Biochemist: The target is phosphoribosyl-ATP pyrophosphatase, an enzyme of histidine biosynthesis, and the binder is a nanobody.

Target: MSDVLQSLYGTVTRRKSENREGSYTCYLFEQGLDKILKKCGEECSEVIIAAKNGNNHETVMEISDLLYHLTVLMVQEGITPEAVEAELEKRSHKTGNLKKFHKADRNT

Starting binder: QLQLVESGGGLVQAGGSMRLSCAASGTIKNSELGWHRQAPGKQRELVAKIVDEDTTYDDSVKGRFTISRDNTKNTVYLQMNSLKVEDTAVYYCAATTDFFPERTYWGQGTQVTVSS

This is the structural model for those sequences.
Amino acid sequence: MSDVLQSLYGTVTRRKSENREGSYTCYLFEQGLDKILKKCGEECSEVIIAAKNGNNHETVMEISDLLYHLTVLMVQEGITPEAVEAELEKRSHKTGNLKKFHKADRNT
Amino acid sequence: QLQLVESGGGLVQAGGSMRLSCAASGTIKNSELGWHRQAPGKQRELVAKIVDEDTTYDDSVKGRFTISRDNTKNTVYLQMNSLKVEDTAVYYCAATTDFFPERTYWGQGTQVTVSS
Repeated sequence: MSDVLQSLYGTVTRRKSENREGSYTCYLFEQGLDKILKKCGEECSEVIIAAKNGNNHETVMEISDLLYHLTVLMVQEGITPEAVEAELEKRSHKTGNLKKFHKADRNT
Repeated sequence: QLQLVESGGGLVQAGGSMRLSCAASGTIKNSELGWHRQAPGKQRELVAKIVDEDTTYDDSVKGRFTISRDNTKNTVYLQMNSLKVEDTAVYYCAATTDFFPERTYWGQGTQVTVSS
């Protein structure tokens, strides 16, 4: 996970505990999980629209907004950037061997 | 760095209407946006704010003023109806960000003068 995303996670975590008036991040935590999830869905839709329009600058902006709202979700649910990174690293080391994965799980 | 520029102020008769605009130099989508005012000899006070879809108004302007925004134009508005002499003030646009850096940005202000 990049240094910027780690710093974002730290900032969002601090905002949650500050309960600061005038903060959009605090507003999201006050509204709760359903609002946070709605915003994640909305930002994902905005990424799709920007990409379909072929507007690279707008696509970067919407991806950034999505990553921010995903970070708020992670803090809300106690999911760390390290956990997500560990899962992605695990997958990257298995790319060449995925089709050899074992039968026991596939029969359930 | 975000820059805010207010426009639309001026002289209006009591009972009249006026619309203020605040153009931002960058995105305001994930910001708390507000209008504040400072009357002569008084402290700056919040008039209206908008966060996402939620609006809040000072009691003195409820039912007369409406805050809105257009995220595609990075612009926030204040529609002021049924203006009173007491609404005379310098009106300031504000935007508060939480995404590096944490900061409140202010416009230069626009004068609204309500004559009787």

What does the site look like?

Structural biologist: It spans several helices and a loop from Arg20 to Ser23, mixing charged residues with tyrosines. Numbering is sequential along each chain, with no antibody scheme. All structures and binding changes here are computed predictions, not observations.

Biochemist: Would you expect glutamine in place of Glu32, in CDR1, to help the binder engage?

Structural biologist: No, predicted engagement is about the same. Glutamine still rests against target Gly22 and adds a hydrogen bond to its backbone, without evident benefit. The starting design stays.

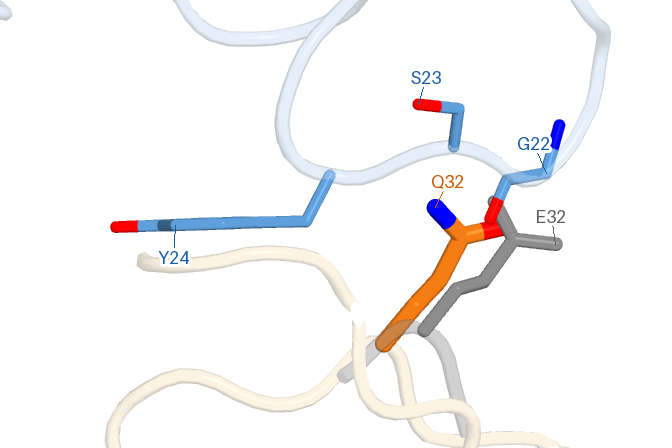
Glutamine (orange) in place of Glu32 (gray), with target Gly22, Ser23 and Tyr24 in blue. In every panel, a dashed line is a polar contact in that particular model; the description keeps to bonds found in a majority of the models.

Biochemist: Does valine in place of Asn30 strengthen or weaken the complex?

Structural biologist: It is predicted to weaken it. This CDR1 asparagine lies against target Tyr24, and the variant cannot be placed reliably. Losing a polar amide may matter, but that is an inference.

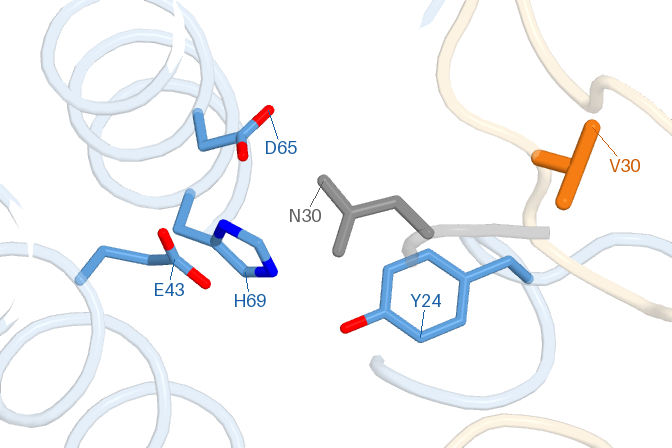
Valine in place of Asn30, overlaid on the earlier pose, with target Tyr24, Glu43, Asp65 and His69.

Biochemist: Is complex formation favored by aspartate in place of Glu32 plus tyrosine in place of Asp54?

Structural biologist: Disfavored, in the prediction. Glu32 originally touches target Gly22, while Asp54, in CDR2, packs against and hydrogen-bonds to target Tyr27. The new arrangement is uncertain, and neither mutation can be blamed alone.

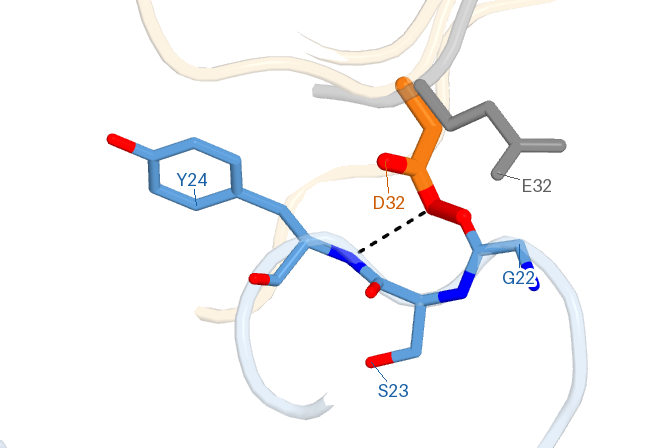
Aspartate in place of Glu32, with target Gly22, Ser23 and Tyr24.

Biochemist: Quick check on glutamine in place of Phe99: gain, loss or wash?

Structural biologist: A predicted loss. This CDR3 ring sits against target Leu8 and Tyr68. A polar amide probably suits that hydrophobic patch less well, though there is no dependable pose to confirm it.

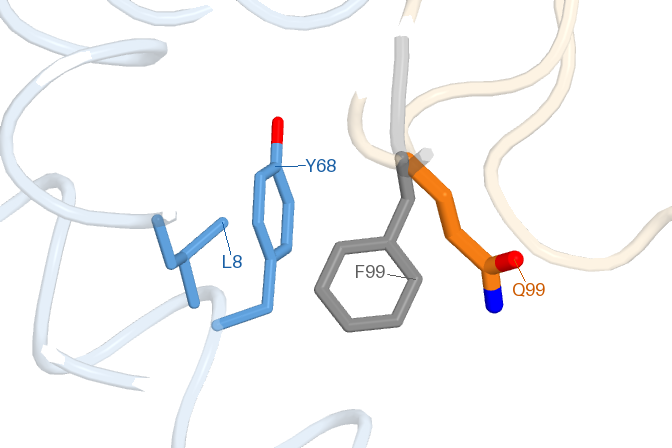
Glutamine in place of Phe99, overlaid on the earlier pose, with target Leu8 and Tyr68.

Biochemist: With tryptophan in place of Asp52, does binding go down?

Structural biologist: Yes, it is expected to. Asp52, in CDR2, touches target Tyr27 and forms salt bridges with target Lys35 and Lys39. Where tryptophan settles is unclear, but a bulky neutral ring cannot replace those charge pairs.

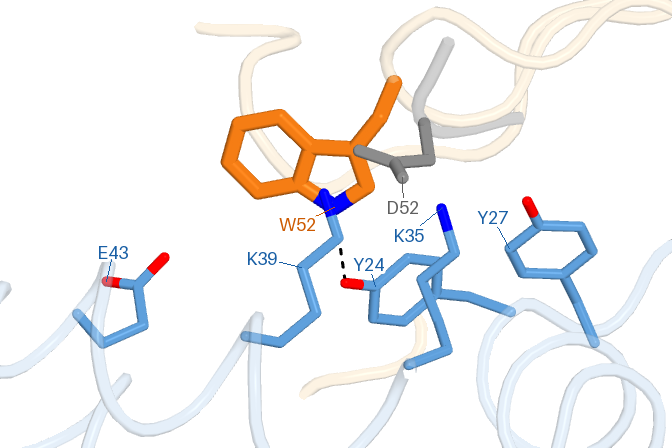
Tryptophan in place of Asp52, with target Tyr27, Lys35 and Lys39.

Biochemist: I need something at least as good as the best design so far. Does valine in place of Glu32 clear that bar?

Structural biologist: Yes, it is predicted to surpass it. Glutamate touches only Gly22 on the target, whereas valine also meets Ser23 and Tyr24, suggesting that nonpolar packing suits this spot. Binder Glu102 stops packing against target Arg20. Val32 is carried forward.

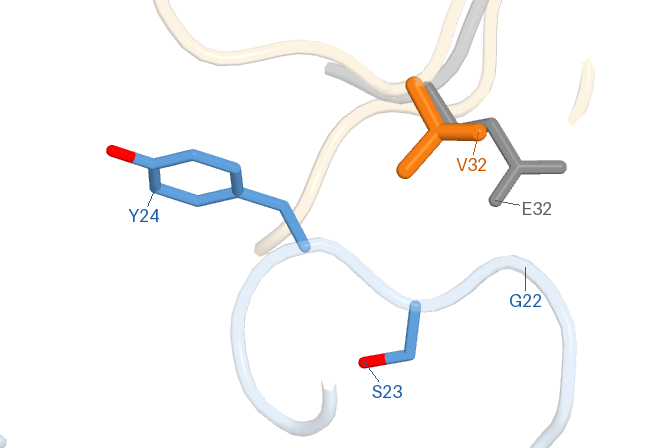
Valine in place of Glu32, with target Gly22, Ser23 and Tyr24.

Biochemist: Would you expect phenylalanine in place of Thr97 and leucine in place of Glu102, both in CDR3, to help?

Structural biologist: Yes, predicted binding improves, and both are kept. Position 97 has no consistent target contact before or after. Position 102 trades packing and a salt bridge with target Arg15 for packing against target Ser23. Binder Val32 loses target Ser23, binder Phe99 loses target Leu8, and binder Asp98 loses its backbone hydrogen bond to target Arg15. These contacts don't explain the gain, and neither mutation earns sole credit.

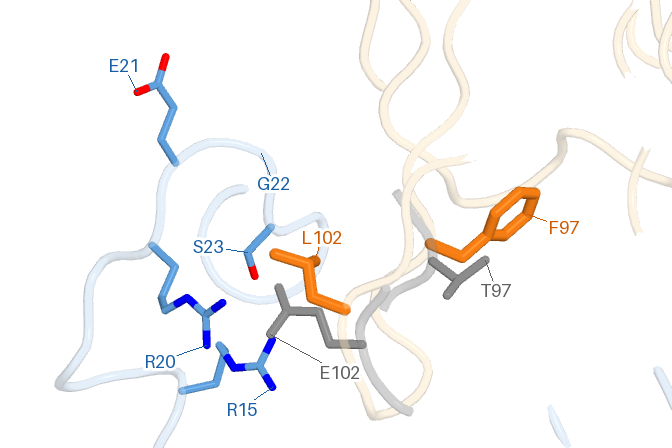
Leucine in place of Glu102 and phenylalanine in place of Thr97, with target Arg15, Arg20 and Ser23.

Biochemist: Do aspartate in place of Asn30 and asparagine in place of Asp98 strengthen or weaken that complex?

Structural biologist: They weaken it greatly in the prediction. Asp30 keeps target Tyr24 and pairs with target Lys39, but sits near the target's acidic Glu43 and Asp65. In CDR3, Asp98 has a salt bridge to target Arg15 and hydrogen bonds to target Ser23 and Thr25. Asparagine loses the bridge and the Ser23 bond, though it picks up target Tyr24 and Tyr68. Repulsion and lost charge pairing may both contribute.

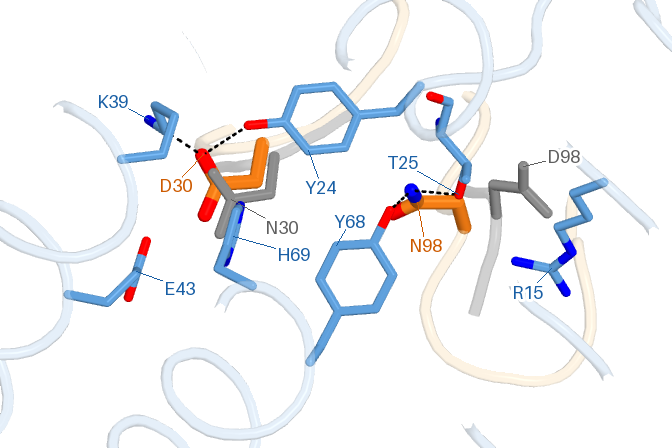
Asparagine in place of Asp98 and aspartate in place of Asn30, with target Arg15, Tyr24, Thr25, Lys39 and Glu43.

Biochemist: Is complex formation favored by lysine in place of Glu53 with tyrosine in place of Asp98?

Structural biologist: Disfavored, as modelled. In CDR2, a salt bridge with target Lys38 becomes two neighboring positive charges. Tyr98 reaches target Tyr24, Tyr68 and Asp65, but gives up aspartate's polar network. Either change could be costly.

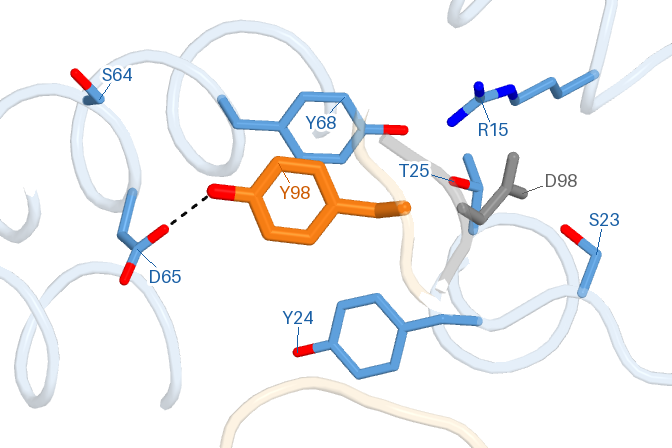
Tyrosine in place of Asp98, with target Arg15, Tyr24, Asp65 and Tyr68.

Biochemist: Tyrosine in place of Val32, with glutamate in place of Pro101: gain, loss or wash?

Structural biologist: A predicted wash, so neither is kept. Tyrosine retains target Gly22 and exchanges packing against target Tyr24 for a hydrogen bond to target Glu21. In CDR3, Pro101 has no lasting contact, while glutamate grazes target Arg15. Binder Asp52 also gains a salt bridge with target Lys39. The changes may offset one another.

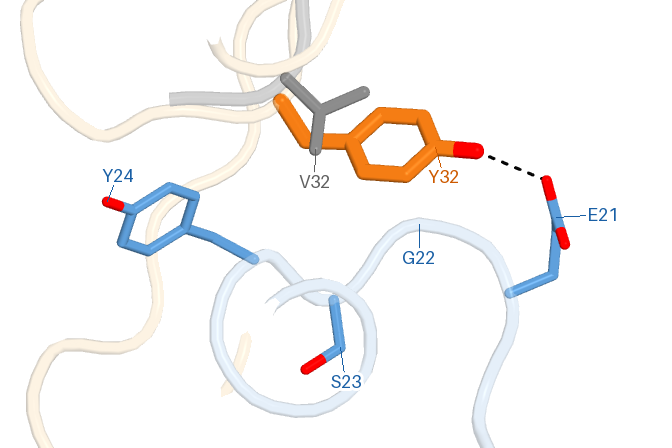
Tyrosine in place of Val32, with target Glu21, Gly22 and Tyr24.

Biochemist: Does binding drop with glycine in place of Asp98?

Structural biologist: Yes, predicted binding drops sharply. Glycine offers only a backbone hydrogen bond to target Arg15, without the salt bridge or the bonds to target Ser23 and Thr25. As the only mutation, it points directly to the importance of this side chain.

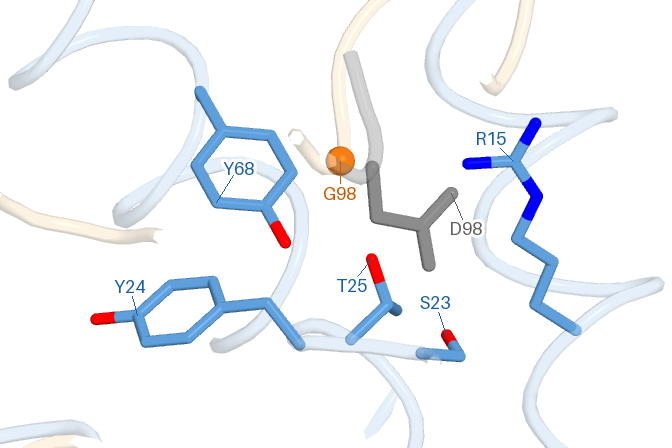
Glycine in place of Asp98, with target Arg15, Ser23 and Thr25.

Biochemist: Does tryptophan in place of Val51 at least match the best design so far?

Structural biologist: No, it is predicted to fall far short. This CDR2 valine nestles against target Tyr24 and Tyr27, and its backbone hydrogen-bonds to the latter. Tryptophan may be too large, although its placement is unresolved.

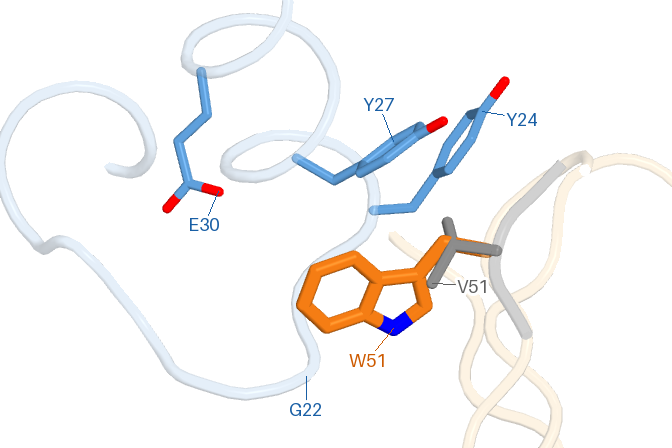
Tryptophan in place of Val51, with target Tyr24 and Tyr27.

Biochemist: Would you expect glycine in place of Asp52 and serine in place of Asp98 to help?

Structural biologist: No, they are expected to hinder engagement severely. Gly52 loses the salt bridge to target Lys35 and only brushes target Tyr27. Ser98 makes hydrogen bonds with target Arg15 and Tyr24, but supplies no charge. Binder Asp54 also loses its bond to target Tyr27, while binder Val32 regains target Ser23. The two missing salt bridges plausibly dominate.

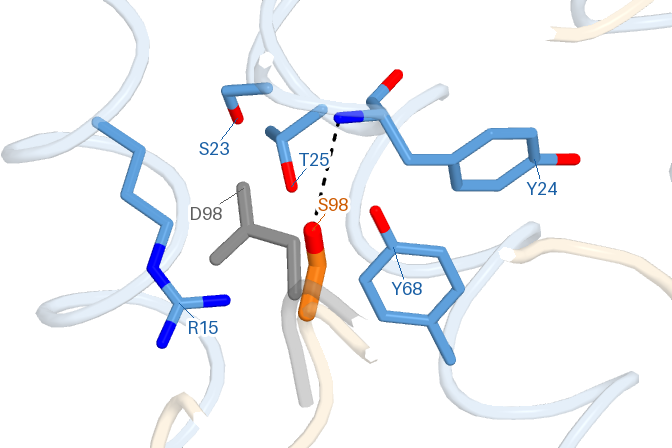
Serine in place of Asp98, with target Arg15, Ser23, Tyr24 and Thr25.

Biochemist: Do serine in place of Asp54 and glycine in place of Asp98 strengthen or weaken the complex?

Structural biologist: They weaken the modelled complex greatly. Ser54 still touches target Tyr27 but loses its hydrogen bond, while binder Asp52 gains one to that tyrosine. Gly98 scarcely reaches target Arg15. That glycine is very costly alone, so serine's share is unclear.

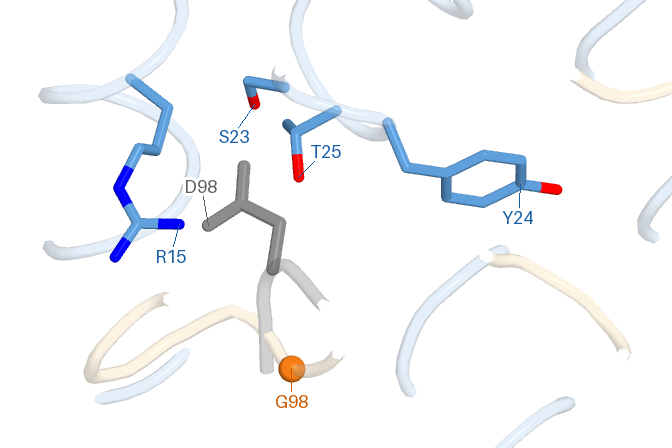
Glycine in place of Asp98, with target Arg15, Ser23, Tyr24 and Thr25.

Biochemist: Is complex formation favored or disfavored by glutamate in place of Lys29?

Structural biologist: Neither, in the prediction. This CDR1 lysine forms salt bridges with target Glu43, Glu62 and Asp65, whereas glutamate puts a like charge near the first two. The contacts don't explain why that is tolerated. Lys29 stays.

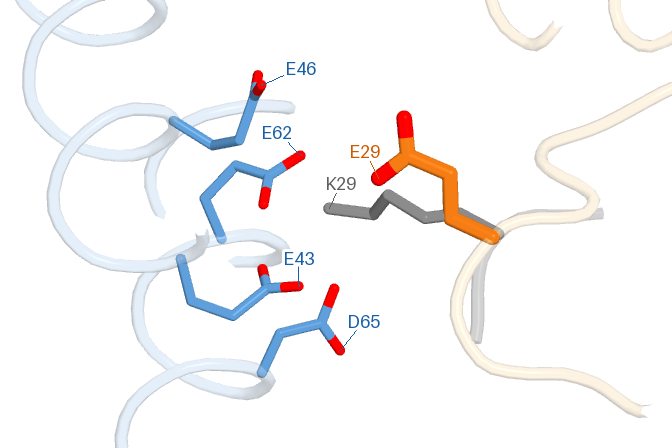
Glutamate in place of Lys29, with target Glu43, Glu62 and Asp65.

Biochemist: Valine in place of Pro101: gain, loss or wash?

Structural biologist: A predicted gain, and it is kept. Proline makes no steady contact and valine only skims target Arg15, but binder Asp98 gains a backbone hydrogen bond to target Thr25. Removing proline's constraint may let CDR3 settle better, though the earlier variant carrying Glu101 shows no net gain.

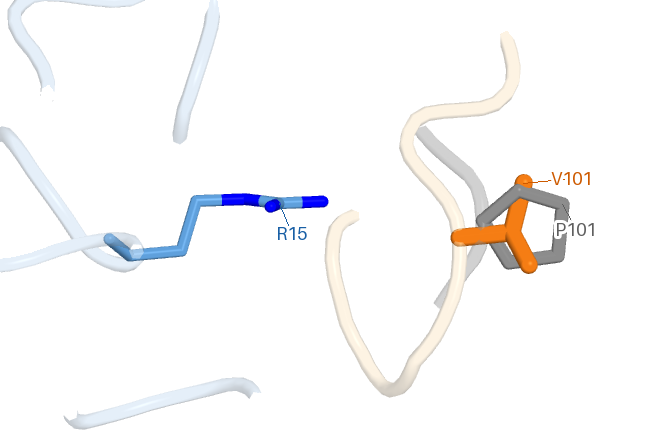
Valine in place of Pro101, with target Arg15.

Biochemist: Which design is best overall?

Structural biologist: The one combining Val32, Phe97, Val101 and Leu102. It is predicted to bind far better than the start, with a confidently modelled interface.

Its sequence: QLQLVESGGGLVQAGGSMRLSCAASGTIKNSVLGWHRQAPGKQRELVAKIVDEDTTYDDSVKGRFTISRDNTKNTVYLQMNSLKVEDTAVYYCAATFDFFVLRTYWGQGTQVTVSS

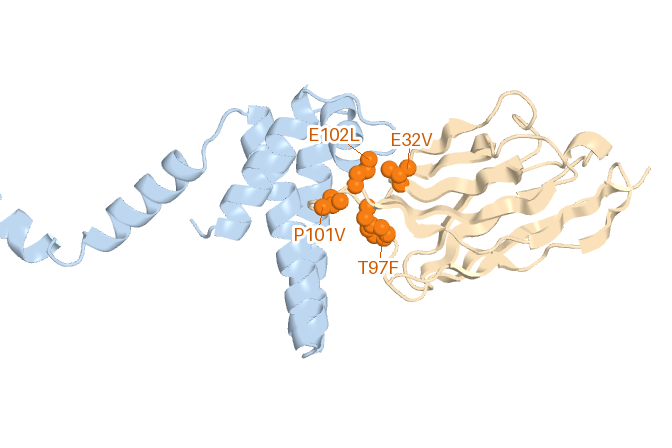
The final complex, with the target pale blue, the binder pale orange and the changed side chains as orange spheres.

Biochemist: So what does this target want from a binder?

Structural biologist: The predictions most clearly favor aspartate at binder position 98, facing target Arg15, Ser23 and Thr25. They favor compact valines at 51 and 32 around target Tyr24, a polar asparagine at 30, an acid at 52 for target Lys35, and an aromatic ring at 99 against target Tyr68. In CDR3 they also prefer Val101, and Phe97 with Leu102 as a pair.

Other contacts are never tested alone: binder Glu53 with target Lys38, binder Asp54 with target Tyr27, and binder Phe100 with target Val4, Ser7 and Leu8. Binder Lys29 tolerates charge reversal despite its salt bridges, so a contact alone doesn't prove importance. The predictions argue against removing the acid at 98, putting tryptophan at 51 or 52, or using valine at 30 or glutamine at 99.